# Fitting a Helical Minibinder to a UBX Domain

A surface that mixes charged groups with greasy patches poses a double problem: a binder must cover the nonpolar side chains while offering partners to the polar groups it shields from water. Such a site lies on the UBX domain of the AN1-type zinc finger and UBX domain-containing protein DDB_G0268260 from Dictyostelium discoideum. All structures and binding effects described here are computed predictions rather than measurements.

Target sequence: SSEEIGEIGIIQTNGARIQYDFMATDTLRSVQKFINSNRTDGTCSYALCTQPTGNPFTLNQLNLSIRQLGLLPVSTLYM

Starting 80-residue binder: SLAEELEEEIREDIRRFARVLRVRVDRLLGLAREAAEAGSEERRRIEEQIFNKIDYLNEMERAFIQSLRAEVAEGAAQEQ

Predicted structure:
């Protein structure tokens, strides 16, 4: 059967939502690359969280996959 | 070279998108098969799911194209 996909929505700093599919093996760095090329809320520095308030992902987690971060099959991230 | 690195990055992004698209298409074909076996009310619900997923694929394609354009633009700027 098919490889597993993570459907990742991102709530930007201005409240607008963007969304994209990632393979379960894609890394959080891939998510950042997508945000940087598709964001509509400006260019200010940001961190990513799994909740509107909470500890952001760390630099050490950028190489972890969507599966390793527990983001399958559907997740919402907050900038 | 920078040109070779940019080309390889674009190729990898295209390959990744193609893999995602294939998974999504396979799932759509599964839903179509399920709809063909369903009663009329269940078929209608499955068909609505198919249309919604196709709309999602169109949005994903637009985002993918935007990502490629950003890569090409960044590569051209670096060669200036």
């Amino acid at each position: 059967s098919s490889e597993e996909i993570g459907e990742i929505g991102i709530i930007q700093t201005n409240g607008a939502r963007i969304q994209y599919d990632f393979m379960a093996t894609d890394t959080l760095r891939s998510v950042q690359k997508f945000i940087n090329s598709n964001r509509t809320d400006g260019t200010c520095s940001y961190a990513l969280c799994t909740q509107p308030t909470g500890n952001p992902f760390t630099l050490n987690q950028l190489n972890l996959s969507i599966r390793q971060l527990g983001l399958l099959p559907v997740s919402t991230l907050y900038m | 070279s920078l040109a070779e690195e940019l080309e390889e990055e674009i190729r990898e992004d295209i390959r990744r998108f193609a893999r995602v698209l294939r998974v999504r298409v396979d799932r759509l074909l599964g839903l179509a098969r399920e709809a063909a076996e369903a009663g009329s009310e269940e078929r209608r619900r499955i068909e609505e799911q198919i249309f919604n997923k196709i709309d999602y694929l169109n949005e994903m394609e637009r985002a993918f194209i935007q990502s490629l354009r950003a890569e090409v633009a960044e590569g051209a700027a670096q060669e200036q």

The target presents strand residues I5, E7 and Q19 through M23, the loop residue D26, and a helix bearing S30, K33, F34, S37 and N38. Two binder helices lie against them. Each variant makes one substitution in the incumbent, the best design so far, and is compared with it.

## 1. R19L

Binder R19, on helix 1, only grazes target M23. With leucine in its place, predicted binding is essentially unchanged, and R19 stays. L19 rests against M23, but packing between binder R16 and target D26, and between binder A70 and target S37, is lost. The gains and losses may cancel.

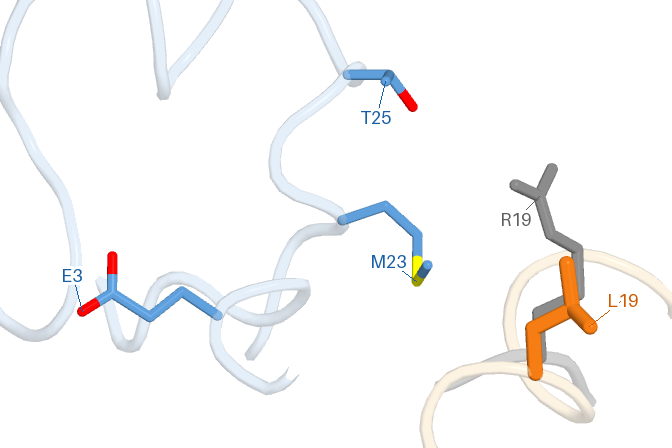
R19L beside target E3, M23 and T25, with the old side chain gray, the new one orange and target residues blue. Dashes in these pictures mark polar contacts in a single prediction; the discussion ignores those that don't recur across predictions.

## 2. Y56H

On helix 2, histidine replaces Y56, which lies against target Q19 and D21 and hydrogen-bonds to D21. Predicted binding is improved, making this variant the incumbent. H56 hydrogen-bonds to both residues, and binder R19 settles against target M23. The smaller ring may fit this polar stretch of strand more comfortably.

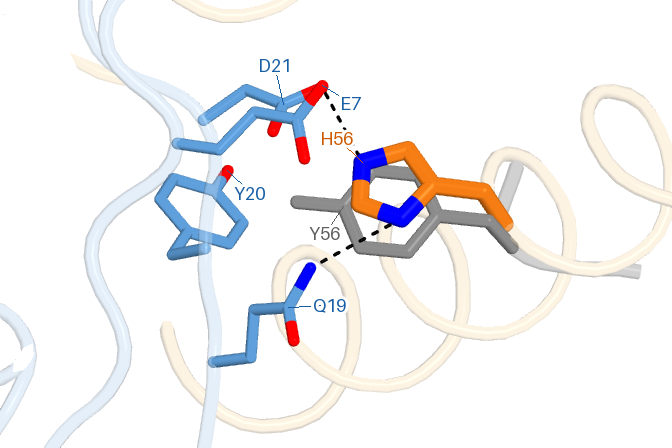
Y56H with target E7, Q19, Y20 and D21.

## 3. R24K

Binder R24, here changed to lysine, touches target I5 and E7 and forms salt bridges with E7 and D21. The substitution reduces predicted binding and is dropped. K24 keeps both bridges but loses the packing, suggesting that arginine's longer reach and flat guanidinium group matter in addition to its charge.

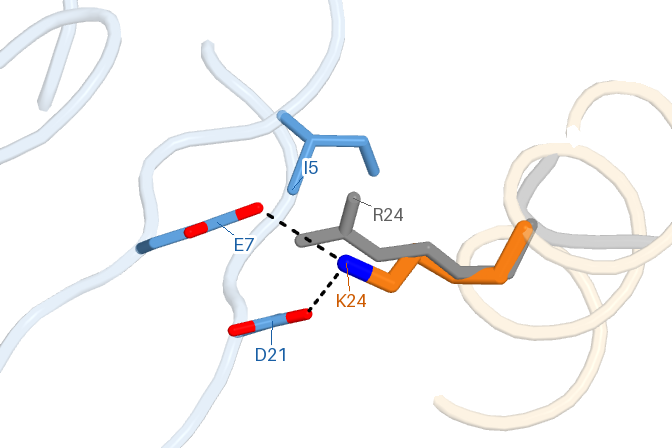
R24K with target I5, E7 and D21.

## 4. E9D

In the incumbent, binder E9 leans on target K33; aspartate shortens it by one methylene group. Predicted binding is improved, and D9 is carried forward. It makes little contact with K33 in this model, but binder E12 gains a salt bridge to that lysine. The shorter side chain may leave room for this pairing.

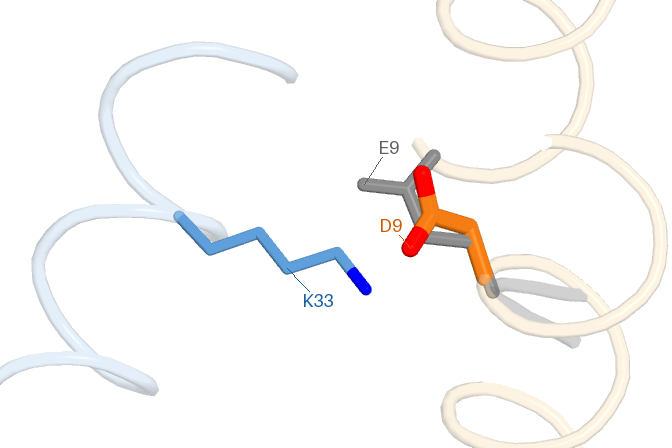
E9D beside target K33.

## 5. M60H

Histidine takes the place of binder M60, which lies across target Y20 and D21. Predicted binding is reduced, so methionine remains. H60 preserves those contacts and adds a hydrogen bond to the D21 backbone, but binder E12 loses its bridge to target K33. Accommodating a rigid ring may cost more than the new bond returns.

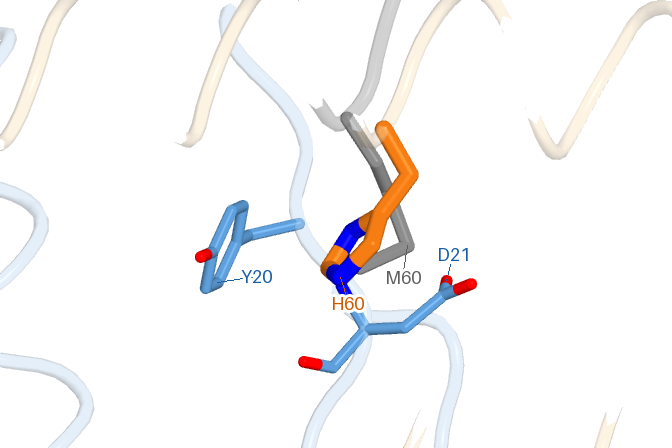
M60H with target Y20 and D21.

## 6. R16Y

This variant puts tyrosine at binder R16, which contacts target F22 and forms a salt bridge with target D26, though it sits near the target's like-charged K33. Predicted binding is sharply reduced, and R16 is kept. The variant cannot be placed reliably, so its contacts are unknown; losing the charge partner for D26 is a plausible cause.

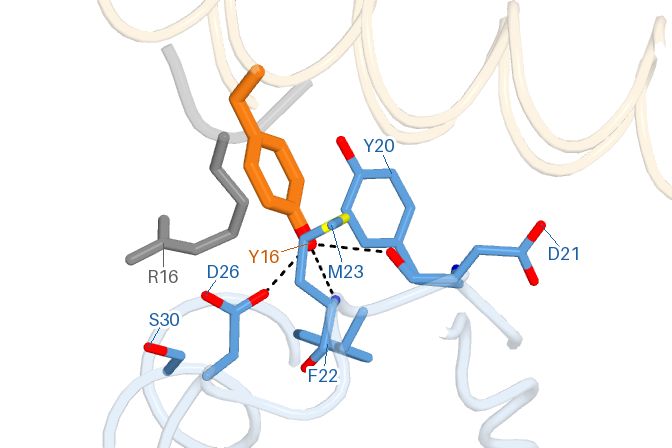
R16Y with target residues including F22, D26 and S30.

## 7. M60Q

Binder M60, still resting on target Y20 and D21, now becomes glutamine. This improves predicted binding, and Q60 joins the incumbent. It retains the packing and hydrogen-bonds to the D21 backbone, while binder Q66 and S67 gain hydrogen bonds to target S37. Histidine also bonds to that backbone, so glutamine's advantage probably lies in its slimmer, more flexible shape.

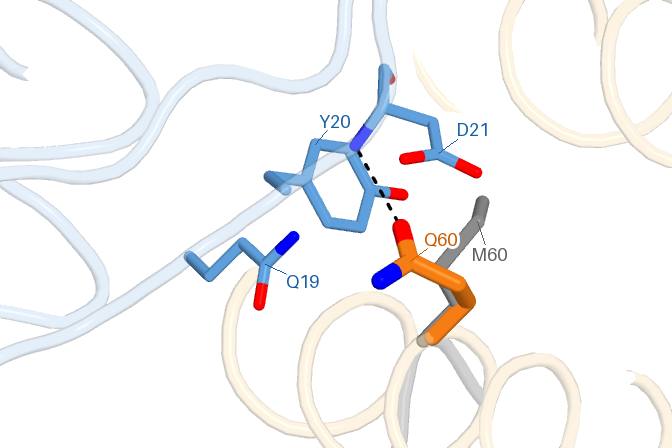
M60Q with target Q19, Y20 and D21.

## 8. Q60R

Arginine replaces binder Q60, which touches target Y20 and D21 and bonds to the D21 backbone. Predicted binding is greatly reduced, and glutamine stays. No dependable bound arrangement emerges to explain why. Arginine is flexible, but it may be too large for this position.

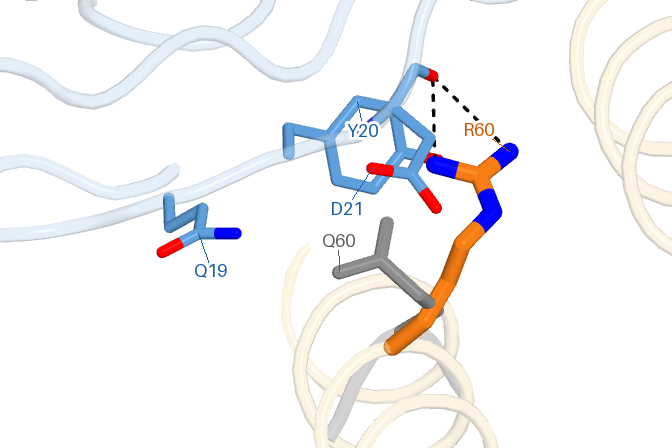
Q60R with target Q19, Y20 and D21.

## 9. Q66Y

Binder Q66 hydrogen-bonds to the backbone of target S37 and lies against target N38. Changing it to tyrosine strongly reduces predicted binding, so the incumbent stands. Y66 scarcely meets either residue, and binder D9 and E12 lose polar contacts with target K33. The stiff ring probably cannot reproduce the amide's bonding geometry.

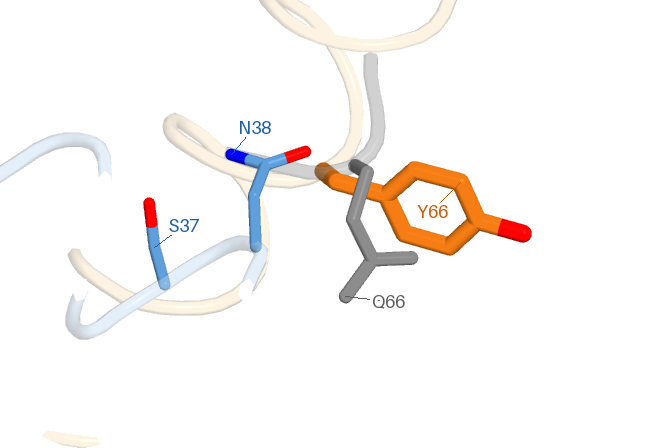
Q66Y with target S37 and N38.

## 10. A63Y

The small binder residue A63, nestled against target Y20 and F34, becomes tyrosine. Predicted binding is about unchanged, and alanine is retained. Y63 additionally reaches target I18, Q19 and N38, but binder F64 leaves Y20, and binder Q66 and S67 lose their bonds to target S37. The ring appears to gain contact at its neighbors' expense.

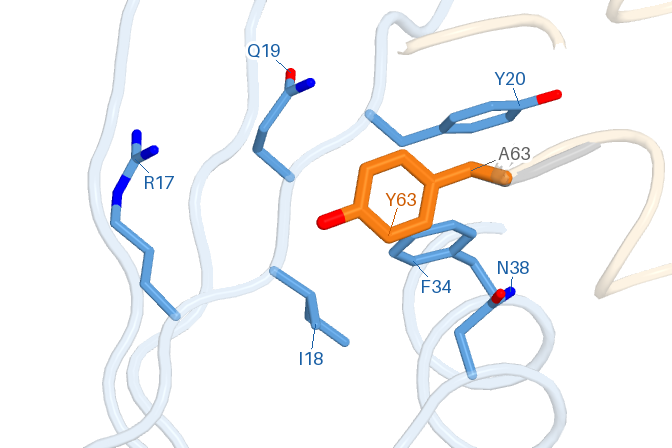
A63Y with target residues including I18, Q19, Y20, F34 and N38.

## 11. R16L

Leucine is tried at binder R16, which now hydrogen-bonds to target S30 besides engaging target F22 and D26. Predicted binding is much reduced, and the variant is discarded. L16 merely brushes D26. Together with the tyrosine result, this suggests that the position needs a long, positively charged hydrogen-bond donor.

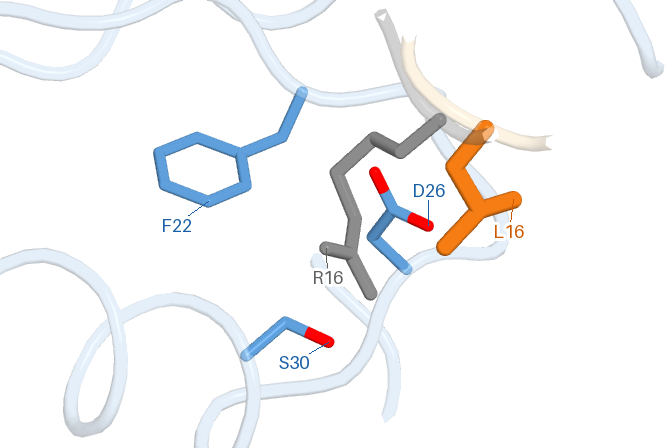
R16L with target F22, D26 and S30.

## 12. S67N

Binder S67 hydrogen-bonds to target S37 and N38. With asparagine here, predicted binding is reduced, so serine remains. N67 bonds only to N38, and binder A63 loses contact with target F34. The larger side chain may disturb the close approach to the target helix.

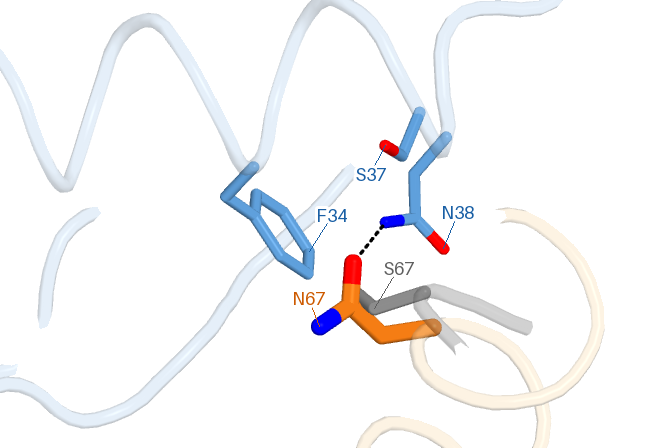
S67N with target F34, S37 and N38.

## 13. H56N

Asparagine replaces binder H56, which at this stage touches and hydrogen-bonds to target D21. Predicted binding is severely reduced, and H56 is kept. N56 loses D21 and only skims target Q19. Tyrosine and histidine both reach D21, so asparagine is probably too short.

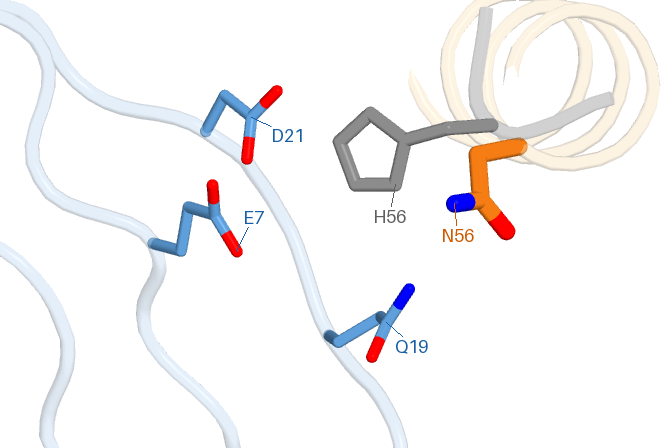
H56N with target E7, Q19 and D21.

## 14. Q66R

Binder Q66, bonded to the target's S37 backbone and resting on its N38, becomes arginine. The substitution greatly reduces predicted binding and is not adopted. R66 touches and hydrogen-bonds to N38, but like tyrosine it misses the S37 backbone. That shared loss may matter, although both variants also shed contacts with target K33.

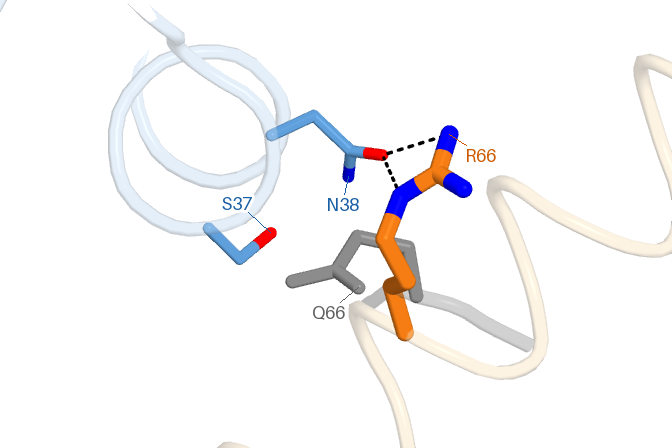
Q66R with target S37 and N38.

## 15. D9I

Isoleucine replaces binder D9, which by now makes a salt bridge and a backbone hydrogen bond with target K33. Predicted binding is reduced, leaving D9 in place. I9 offers the lysine only packing, and binder E12 loses its bridge too. A branched hydrocarbon likely disrupts the acidic cluster around K33.

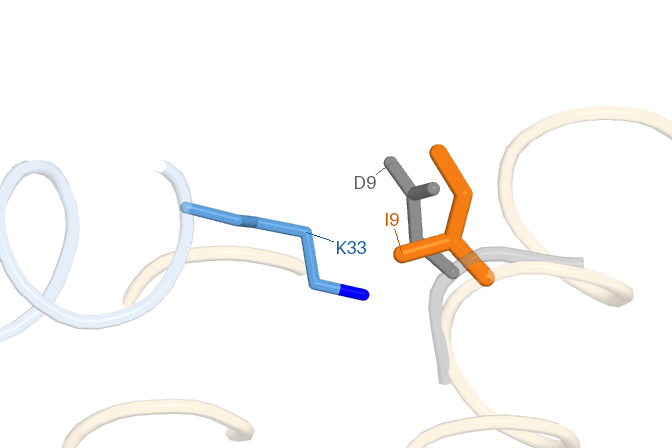
D9I beside target K33.

## What the target wants from a binder

The best design combines Y56H, E9D and M60Q. Its predicted binding is greatly improved over the start, and its interface is modelled with confidence.

Final sequence: SLAEELEEDIREDIRRFARVLRVRVDRLLGLAREAAEAGSEERRRIEEQIFNKIDHLNEQERAFIQSLRAEVAEGAAQEQ

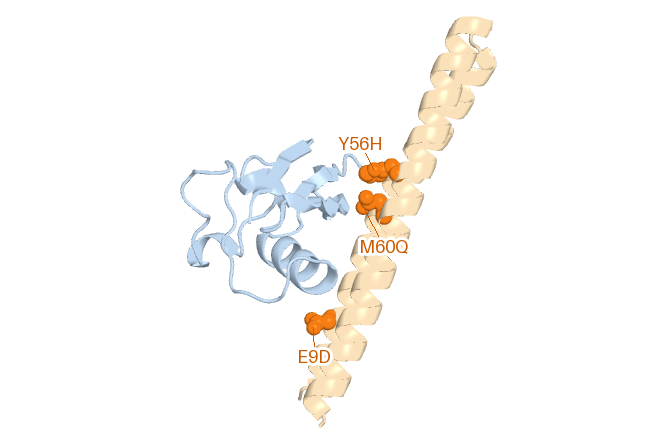
The final complex, with the target pale blue, the binder pale orange and side chains that differ from the start as orange spheres.

On binder helix 1, the predictions favor complementary charges with the appropriate reach. Arginine at 16 pairs with target D26, and arginine at 24 with target E7 and D21. A short acid at 9 joins binder E12, D13 and helix 2's E71 around target K33. Binder V20 and V23 cover target M23 and I5, though neither valine is varied.

On helix 2, the predictions favor closely fitted polar groups: histidine at 56 and glutamine at 60 for target D21, and glutamine at 66 and serine at 67 for target S37 and N38. Alanine suffices at 63, facing target Y20 and F34.

The models disfavor tyrosine or leucine at binder position 16, lysine at 24, isoleucine at 9, asparagine at 56 or 67, histidine or arginine at 60, and tyrosine or arginine at 66. Extra packing at 19 or 63 brings no clear predicted gain, so a new contact should be weighed against those lost elsewhere.